Client: The target is a DM10 domain-containing protein from Phlebotominae: MQAINDPEKLIFVALAETDGGLEKRIFLHFYCHDNSIEMIDEKTRKPFLRRIRVDHLTKKDFYVGSRLLIFGRNINIIDYGDSKTKKEL

The starting antibody Fv, numbered sequentially along each chain, is: VH: EVQLVQSGAEVKKPGASVKVSCKASGYTFTDYFMHWVRQAPGQGLEWIGGIFPEYGQTFYRRKFQGRVTMTADTSTSTVYMELSSLRSEDTAVYYCARDMSVFQIGMDYWGQGTLVTVSS VL: DVQVTQSPSSLSASVGDRVTITCRSSQSSDDISNYSYLSWYLHKPGKAPQLLIYEFDDRASGVPDRFSGSGSGTDFTLTISSLQPEDFATYYCQQYFGNTYTFGQGTKVEIK

The predicted pose of the binder on its target:
């Protein structure tokens, strides 16, 4: 059941591990109502992960300092992506 | 090597339902979104909806919400689209199309199309 | 409701001509809170559509470099630098936004 009072979307800045061990800065969007995420390359604004549901994660997993494994990629959340998200957490 | 093979043409009466299949091969079926797109005679392309087979997660154009159901059978690598309460304006060629991986956006491989004719 | 409008609806051209087709969307691609992406497809009667350009300006595998995409925000362009006989077809732009897709109405490119 979707929580009625959940924020519509939380936005973070993260470092994503790429092939070859290099890290890429991305925006991570978490959609509270359906437990879906998307990731966007910060520089190019192109998709790093298209919006998709992630059943093994919930809202509580998304905070600054969190280290996540998503579709085989290590994602390290390093900052809030907007002031709304910072106020909510 | 990537192939999407659709079921054959259908003729239906108004009010009936149709179920079109799309069998995928040559790639890891559960890693890619699959979409359904149609083209009515003299009209452009129209996206109907899509499914992510791993989770069965579906997304439908609002216009079709309540009339369309998409399912996936991972054991046969087959996606199905069922459209109910058919009307004459649903007469079209229906395509399945694979989206790129979860890391990219674009429908890179398409099925051959299935003609669905709705007539009295 | 996302609106996607192509211009022109049709055009006549000769082999060797430079062709441009424009696509305008009511949803901006520059909205960092709600990203959208634009693709271009070619469609010939009796055949399945073919992806030409994805993510604004990336050419799909096997697509000749005479095809290029450009634009941002609400305005996008497909350019064919030198039209070839196999390029006479209907072209569609497609916007991805919010896990949904919207096609433009199409641009038919005909032999002059």
């Amino acid at each position: 059941m979707q929580a009625i009072n959940d924020p519509e979307k939380l936005i973070f800045v993260a470092l994503a591990e790429t092939d070859g061990g290099l890290e890429k800065r991305i925006f991570l969007h978490f959609y509270c109502h359906d437990n879906s995420i998307e990731m966007i390359d910060e520089k190019t604004r192109k998709p790093f992960l298209r919006r998709i549901r992630v059943d093994h994660l919930t809202k509580k997993d998304f905070y600054v300092g969190s280290r996540l494994l998503i579709f085989g990629r290590n994602i390290n959340i390093i900052d809030y992506g907007d002031s709304k998200t910072k106020k909510e957490l | 090597e990537v192939q999407l093979v659709q079921s054959g043409a259908e003729v239906k009466k108004p009010g009936a339902s149709v179920k079109v299949s799309c069998k995928a091969s040559g790639y890891t079926f559960t890693d890619y979104f699959m979409h359904w797109v149609r083209q009515a005679p003299g009209q452009g392309l129209e996206w109907i909806g899509g499914i992510f087979p791993e989770y069965g997660q579906t997304f439908y154009r609002r216009k079709f919400q309540g009339r369309v159901t998409m399912t996936a059978d991972t054991s046969t690598s087959t996606v199905y689209m069922e459209l109910s309460s058919l009307r004459s304006e649903d007469t079209a060629v229906y395509y399945c199309a694979r989206d790129m991986s979860v890391f990219q956006i674009g429908m890179d491989y398409w099925g051959q199309g299935t003609l669905v004719t709705v007539s009295s | 409701d996302v609106q996607v409008t192509q211009s022109p609806s049709s055009l006549s051209a000769s082999v060797g001509d430079r062709v441009t087709i424009t696509c305008r969307s009511s949803q901006s691609s520059d909205d960092i809170s709600n990203y959208s992406y634009l693709s271009w497809y070619l469609h010939k009667p009796g055949k399945a559509p073919q992806l030409l350009i994805y993510e604004f300006d990336d050419r799909a595998s096997g697509v000749p470099d005479r095809f290029s995409g450009s634009g941002s925000g609400t305005d996008f362009t497909l350019t064919i630098s030198s039209l070839q006989p196999e390029d006479f077809a209907t072209y569609y732009c497609q916007q991805y936004f919010g896990n949904t897709y919207t096609f433009g109405q199409g641009t038919k490119v005909e032999i002059k």

Consultant: The structures, and every verdict on whether binding rises, falls or holds, are computed rather than measured.

Client: How does VL Tyr96 to Gln alter the way the binder recognises the target?

Consultant: Recognition is predicted to worsen. This CDR-L3 tyrosine only grazes target Arg50 and Arg51, and glutamine makes no lasting contact. VL Tyr37 gains a hydrogen bond to the target's Arg45 backbone, but VL Asn99 stops resting against target Arg51, so the ring may help support its loop. Tyrosine stays.

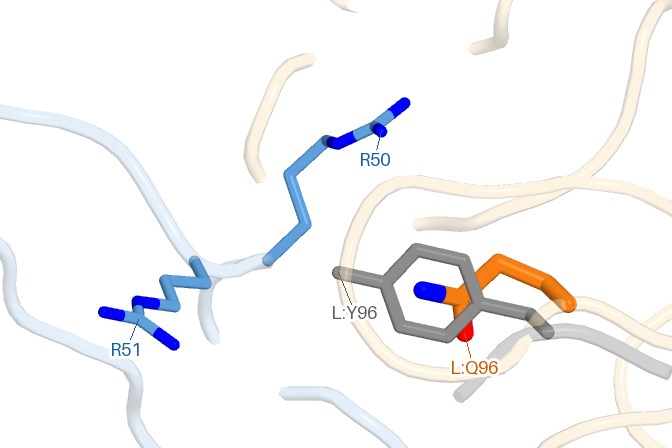
VL Tyr96 to Gln, with the old side chain gray, the new one orange, and target Arg50 and Arg51 blue. Only one of the repeated predictions is pictured each time, with dashes for its possible hydrogen bonds; the text goes by what most predictions agree on, which may be fewer bonds.

Client: I'm thinking about VH Tyr55 to Asn with VH Val102 to Ile. Worth it?

Consultant: Probably, yes. A gain in binding is predicted. In CDR-H2, tyrosine lies against target Ile52 and Arg53, whereas asparagine concentrates on Arg53, adding hydrogen bonds involving the backbones. In CDR-H3, isoleucine keeps valine's backbone bond to target Arg50 and its contacts with Leu49 and Phe71, while also reaching Ile52. VH Phe52 and VH Phe103 lose touch with target Phe71. Either replacement could explain the gain, and both enter the parent sequence.

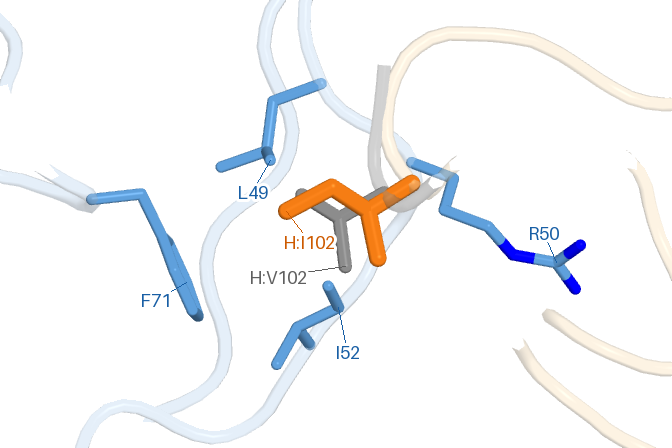
VH Val102 to Ile beside target Leu49, Arg50, Ile52 and Phe71.

Client: Assuming the VH Ile102 to Tyr candidate were built, would it beat the parent sequence at binding?

Consultant: Probably not; it is expected to fall short. Tyrosine retains all of isoleucine's partners and also leans on target Arg50, so the contacts don't explain the loss. The ring may simply be too bulky. Isoleucine stays.

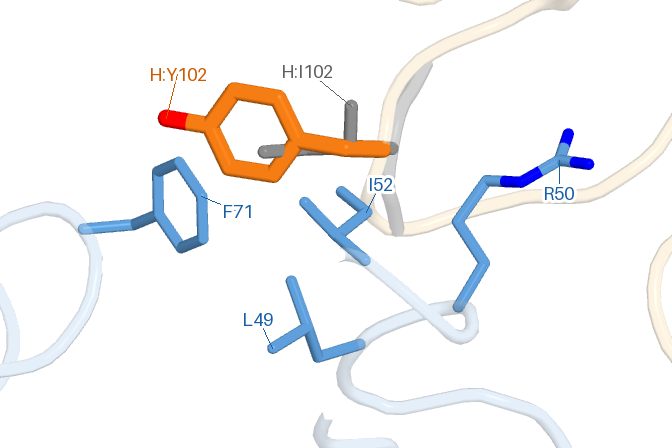
VH Ile102 to Tyr among target Leu49, Arg50, Ile52 and Phe71.

Client: How do VH Phe33 to Tyr and VH Phe103 to Lys alter recognition?

Consultant: Predicted recognition worsens. In CDR-H1, tyrosine remains against target Arg50 but trades Ile52 for a hydrogen bond to the Arg51 backbone. In CDR-H3, lysine gives up phenylalanine's contacts with target Leu49 and Arg73 and puts a positive charge near that arginine. VH Gln57 gains a hydrogen bond to target Asp34. Repulsion is a plausible cause, though the pair doesn't isolate it. Neither is kept.

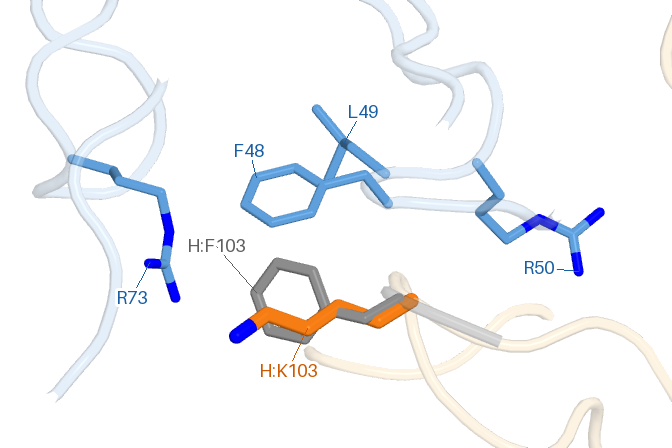
VH Phe103 to Lys near target Phe48, Leu49, Arg50 and Arg73.

Client: What about VH Phe33 to Val? Worth it?

Consultant: Probably, yes; modelled binding improves. Valine keeps the contact with target Arg50 and gives up Ile52. Meanwhile, VH Phe52 regains target Phe71, and VH Ile102 settles against target Arg50. A smaller side chain may let its neighbours fit more closely. Valine joins the parent sequence.

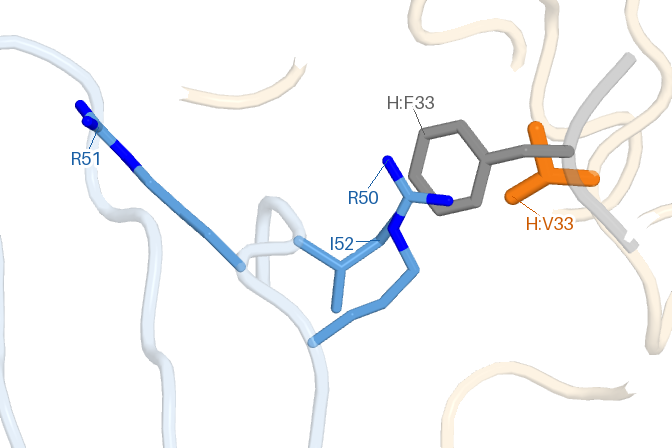
VH Phe33 to Val beside target Arg50, Arg51 and Ile52.

Client: If VH Phe103 to Val were built, would it outdo the parent sequence?

Consultant: Probably not; weaker binding is predicted. In the current parent, the ring spans target Leu49, Phe71 and Arg73, while valine meets only Phe48. Being hydrophobic seems insufficient without the ring's reach and flat face, so phenylalanine remains.

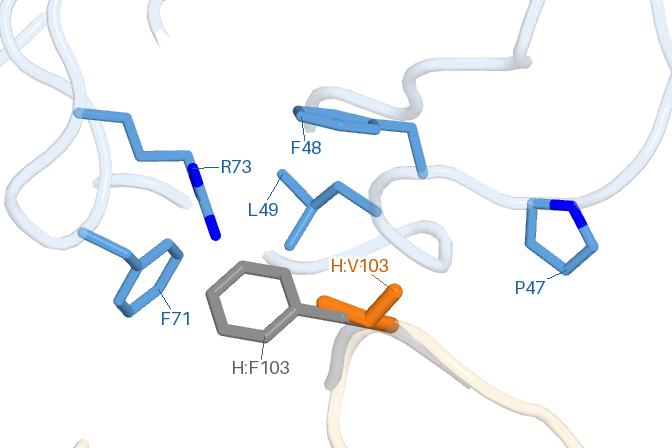
VH Phe103 to Val with target Phe48, Leu49, Phe71 and Arg73.

Client: What do VH Gly56 to Ala and VL Tyr96 to Phe do to recognition?

Consultant: It is predicted to worsen. Neither glycine nor alanine at this CDR-H2 position steadily touches the target. VL Phe96 lies more firmly against target Arg50 than tyrosine does, and VL Ile32 meets target Arg45, but VL Asn99 and VL Tyr101 lose their hydrogen bonds to target Arg50. That loss may matter, or alanine may strain its loop. Neither replacement goes forward.

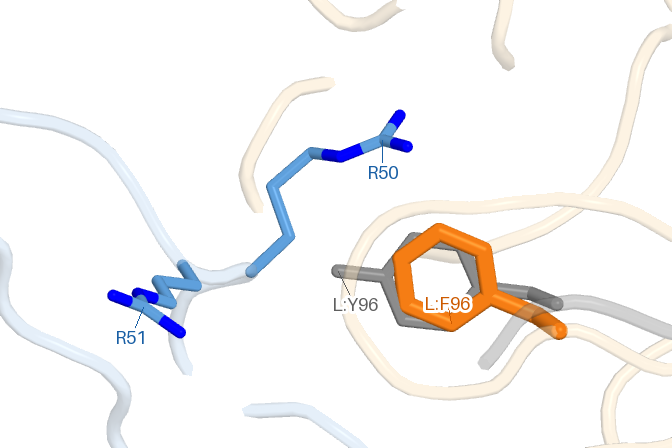
VL Tyr96 to Phe beside target Arg50 and Arg51.

Client: I'm considering VH Glu54 to Leu with VH Asp99 to Glu. Worthwhile?

Consultant: Probably, yes. Computed binding rises. CDR-H2 position 54 only brushes target Phe71 either way, and both acids at CDR-H3 position 99 form a salt bridge with target Arg50. VH Ile102 loses its packing against that arginine. The contacts leave the gain unexplained, though glutamate's extra length might suit the bridge, or leucine the nonpolar neighbour. Both are carried forward.

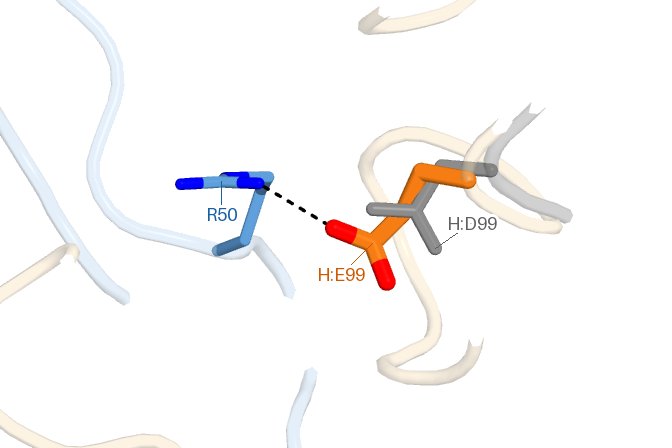
VH Asp99 to Glu next to target Arg50.

Client: Would a VL Tyr37 to Glu candidate beat the parent sequence?

Consultant: Probably not; they are predicted to be even. This CDR-L1 ring rests on target Lys46 and Pro47, while glutamate holds neither. Neighbours may compensate: VL Ile32 reaches target Arg45, and VL Tyr35 trades target His29 for Glu38 and a hydrogen bond to the Arg45 backbone. Tyrosine stays.

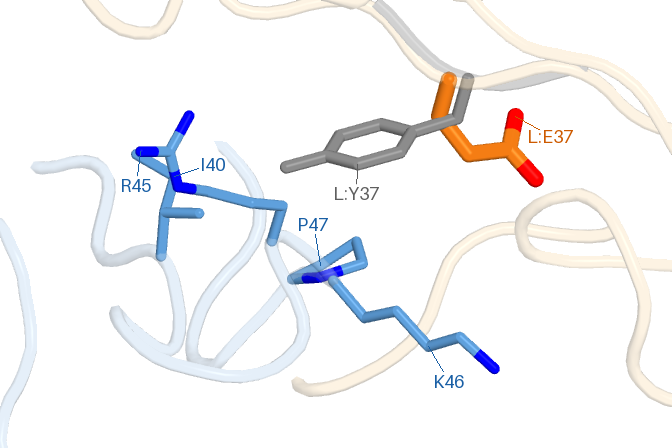
VL Tyr37 to Glu near target Ile40, Arg45, Lys46 and Pro47.

Client: How does recognition respond to VH Phe52 to Met with VH Phe103 to Asn?

Consultant: It is predicted to worsen sharply. In CDR-H2, methionine keeps target Ile52 but loses Phe71, which VH Leu54 now touches. VH Asn103 contacts target Phe48 and bonds to its backbone, but abandons Leu49, Phe71 and Arg73. Removing both rings probably leaves this largely hydrophobic patch poorly covered. The parent sequence stands.

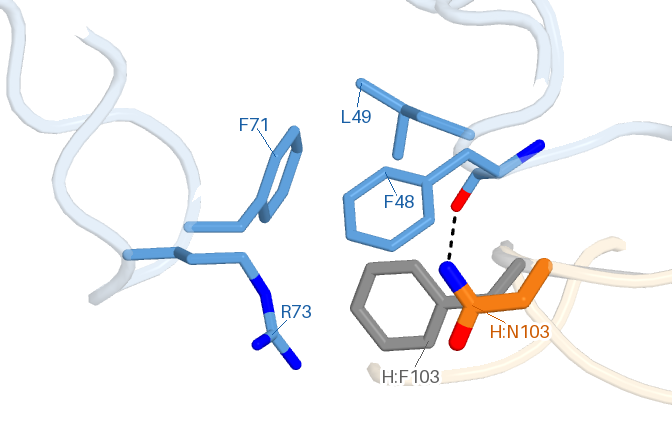
VH Phe103 to Asn with target Phe48, Leu49, Phe71 and Arg73.

Client: Is VH Asn55 to Ser with VH Ile102 to Leu worth it?

Consultant: Not for binding; no change is expected. Serine loses the hydrogen bonds to target Arg53 and just skims Asp55. Leucine keeps target Phe71 and the Arg50 backbone bond, but leaves Leu49 and Ile52. It and VH Ile105 now press against target Arg50, perhaps offsetting the losses. Neither is adopted.

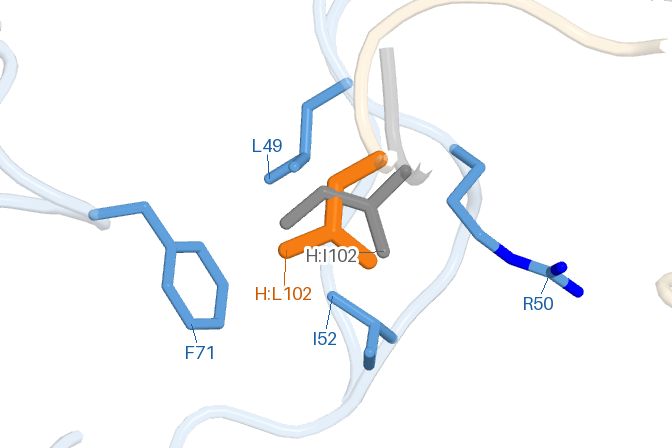
VH Ile102 to Leu among target Leu49, Arg50, Ile52 and Phe71.

Client: Assuming VL Ser33 to Tyr with VL Asp57 to Trp were built, would it bind better?

Consultant: Probably not; the prediction is a tie. In CDR-L1, tyrosine preserves serine's backbone hydrogen bond to target Lys9 and adds contact with Ile11. In CDR-L2, tryptophan exchanges a salt bridge to target Lys46 for packing against it. VH Phe59 also meets target Ile52, and VL Tyr37 bonds to the target's Arg45 backbone. These gains may only balance the lost bridge. The parent sequence is unchanged.

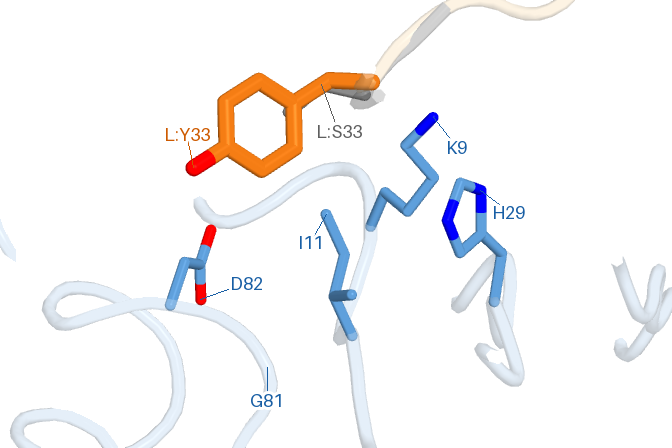
VL Ser33 to Tyr near target Lys9, Ile11 and His29.

Client: How do VL Ile32 to Pro and VL Gly98 to Asn alter recognition?

Consultant: Modelled recognition is about the same. In CDR-L1, isoleucine grazes target His29, and proline grazes both His29 and Arg45. In CDR-L3, asparagine hydrogen-bonds to target Arg51, where glycine has no stable contact. Such a bond may gain little over bonding with water. Neither is retained.

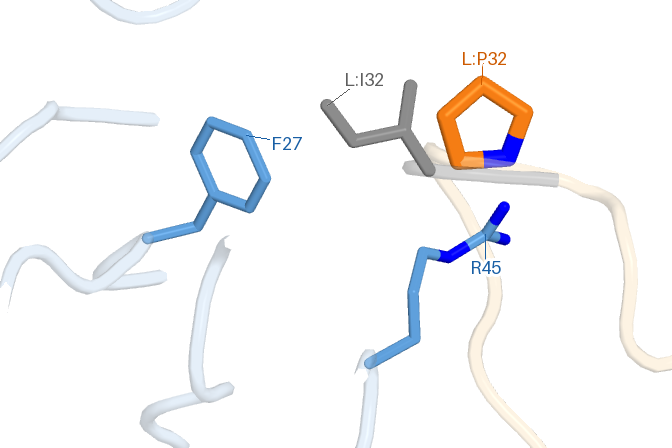
VL Ile32 to Pro with target Phe27 and Arg45.

Client: I'm thinking about VL Tyr37 to Phe plus VL Asn99 to Asp. Worth it?

Consultant: Not for binding, which is expected to hold level. Phenylalanine keeps target Lys46 and Pro47 and adds Ile40. In CDR-L3, aspartate stays against target Arg51 but, despite its complementary charge, loses asparagine's hydrogen bonds to Arg50 and Arg51. VL Tyr101 also loses its bond to target Arg50. New VH contacts with target Arg50 and Ile52 may compensate. The parent sequence stays.

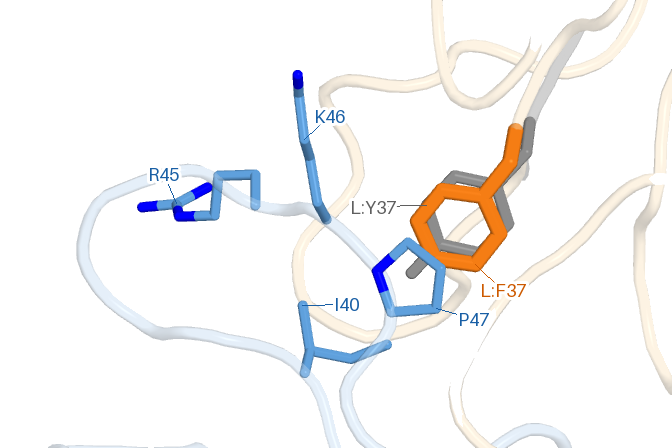
VL Tyr37 to Phe beside target Ile40, Arg45, Lys46 and Pro47.

Client: Would a candidate with VH Gln57 to Tyr and VL Phe56 to Val beat the parent sequence?

Consultant: Probably not; predicted binding is even. In CDR-H2, tyrosine swaps glutamine's hydrogen bond to the target's Arg53 backbone for one to Asp34, and spreads over target Asp34, Ser36, Ile52 and Arg53. In CDR-L2, valine loses a faint contact with target Lys46. Among other shifts, VH Asn55 bonds to target Asp55, while VL Asn99 releases the target's Arg51 backbone. The broader contact brings no evident benefit, and neither replacement is kept.

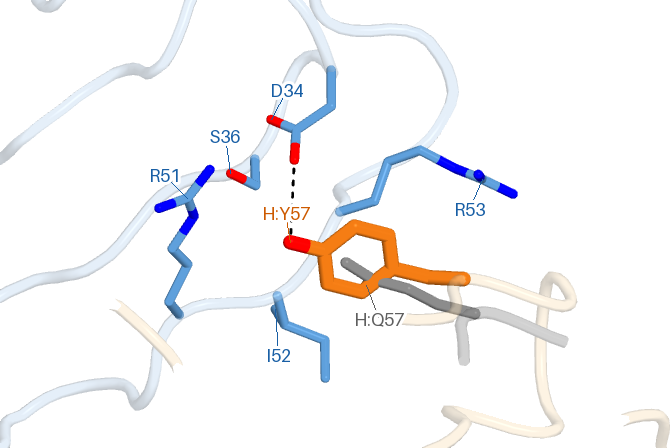
VH Gln57 to Tyr near target Asp34, Ser36, Ile52 and Arg53.

Client: Which candidate ranks highest overall?

Consultant: The one carrying VH Phe33 to Val, Glu54 to Leu, Tyr55 to Asn, Asp99 to Glu and Val102 to Ile, with VL unchanged. It is predicted to bind far better than the start, through a confidently modelled interface: VH: EVQLVQSGAEVKKPGASVKVSCKASGYTFTDYVMHWVRQAPGQGLEWIGGIFPLNGQTFYRRKFQGRVTMTADTSTSTVYMELSSLRSEDTAVYYCAREMSIFQIGMDYWGQGTLVTVSS VL: DVQVTQSPSSLSASVGDRVTITCRSSQSSDDISNYSYLSWYLHKPGKAPQLLIYEFDDRASGVPDRFSGSGSGTDFTLTISSLQPEDFATYYCQQYFGNTYTFGQGTKVEIK

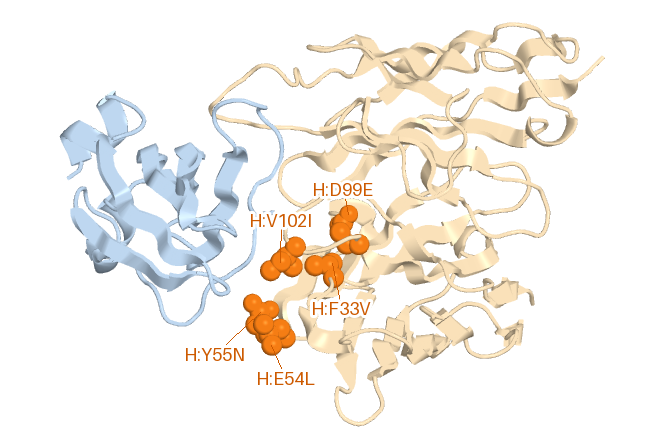
The whole complex, with the target pale blue, the binder pale orange and side chains that differ from the start as orange spheres.

Client: What does this target want from a binder?

Consultant: The predictions favor polar partners for its arginine-rich loop and hydrophobic cover beside them. Target Arg50 takes an acid at VH 99, a compact valine at VH 33, and hydrogen bonds from VL Asn99 and VL Tyr101. Target Leu49, Ile52 and Phe71 suit phenylalanines at VH 52 and 103 and a branched aliphatic residue at VH 102. Polar residues at VH 55 and 57 meet target Arg53, while VL acids and tyrosines surround target Arg45 to Pro47; both regions tolerate some change.

The predictions discourage bulky rings at VH 33 or 102, replacing VL Tyr96, and especially giving up VH Phe103 for something small, polar or positively charged, although some of that evidence comes from paired replacements.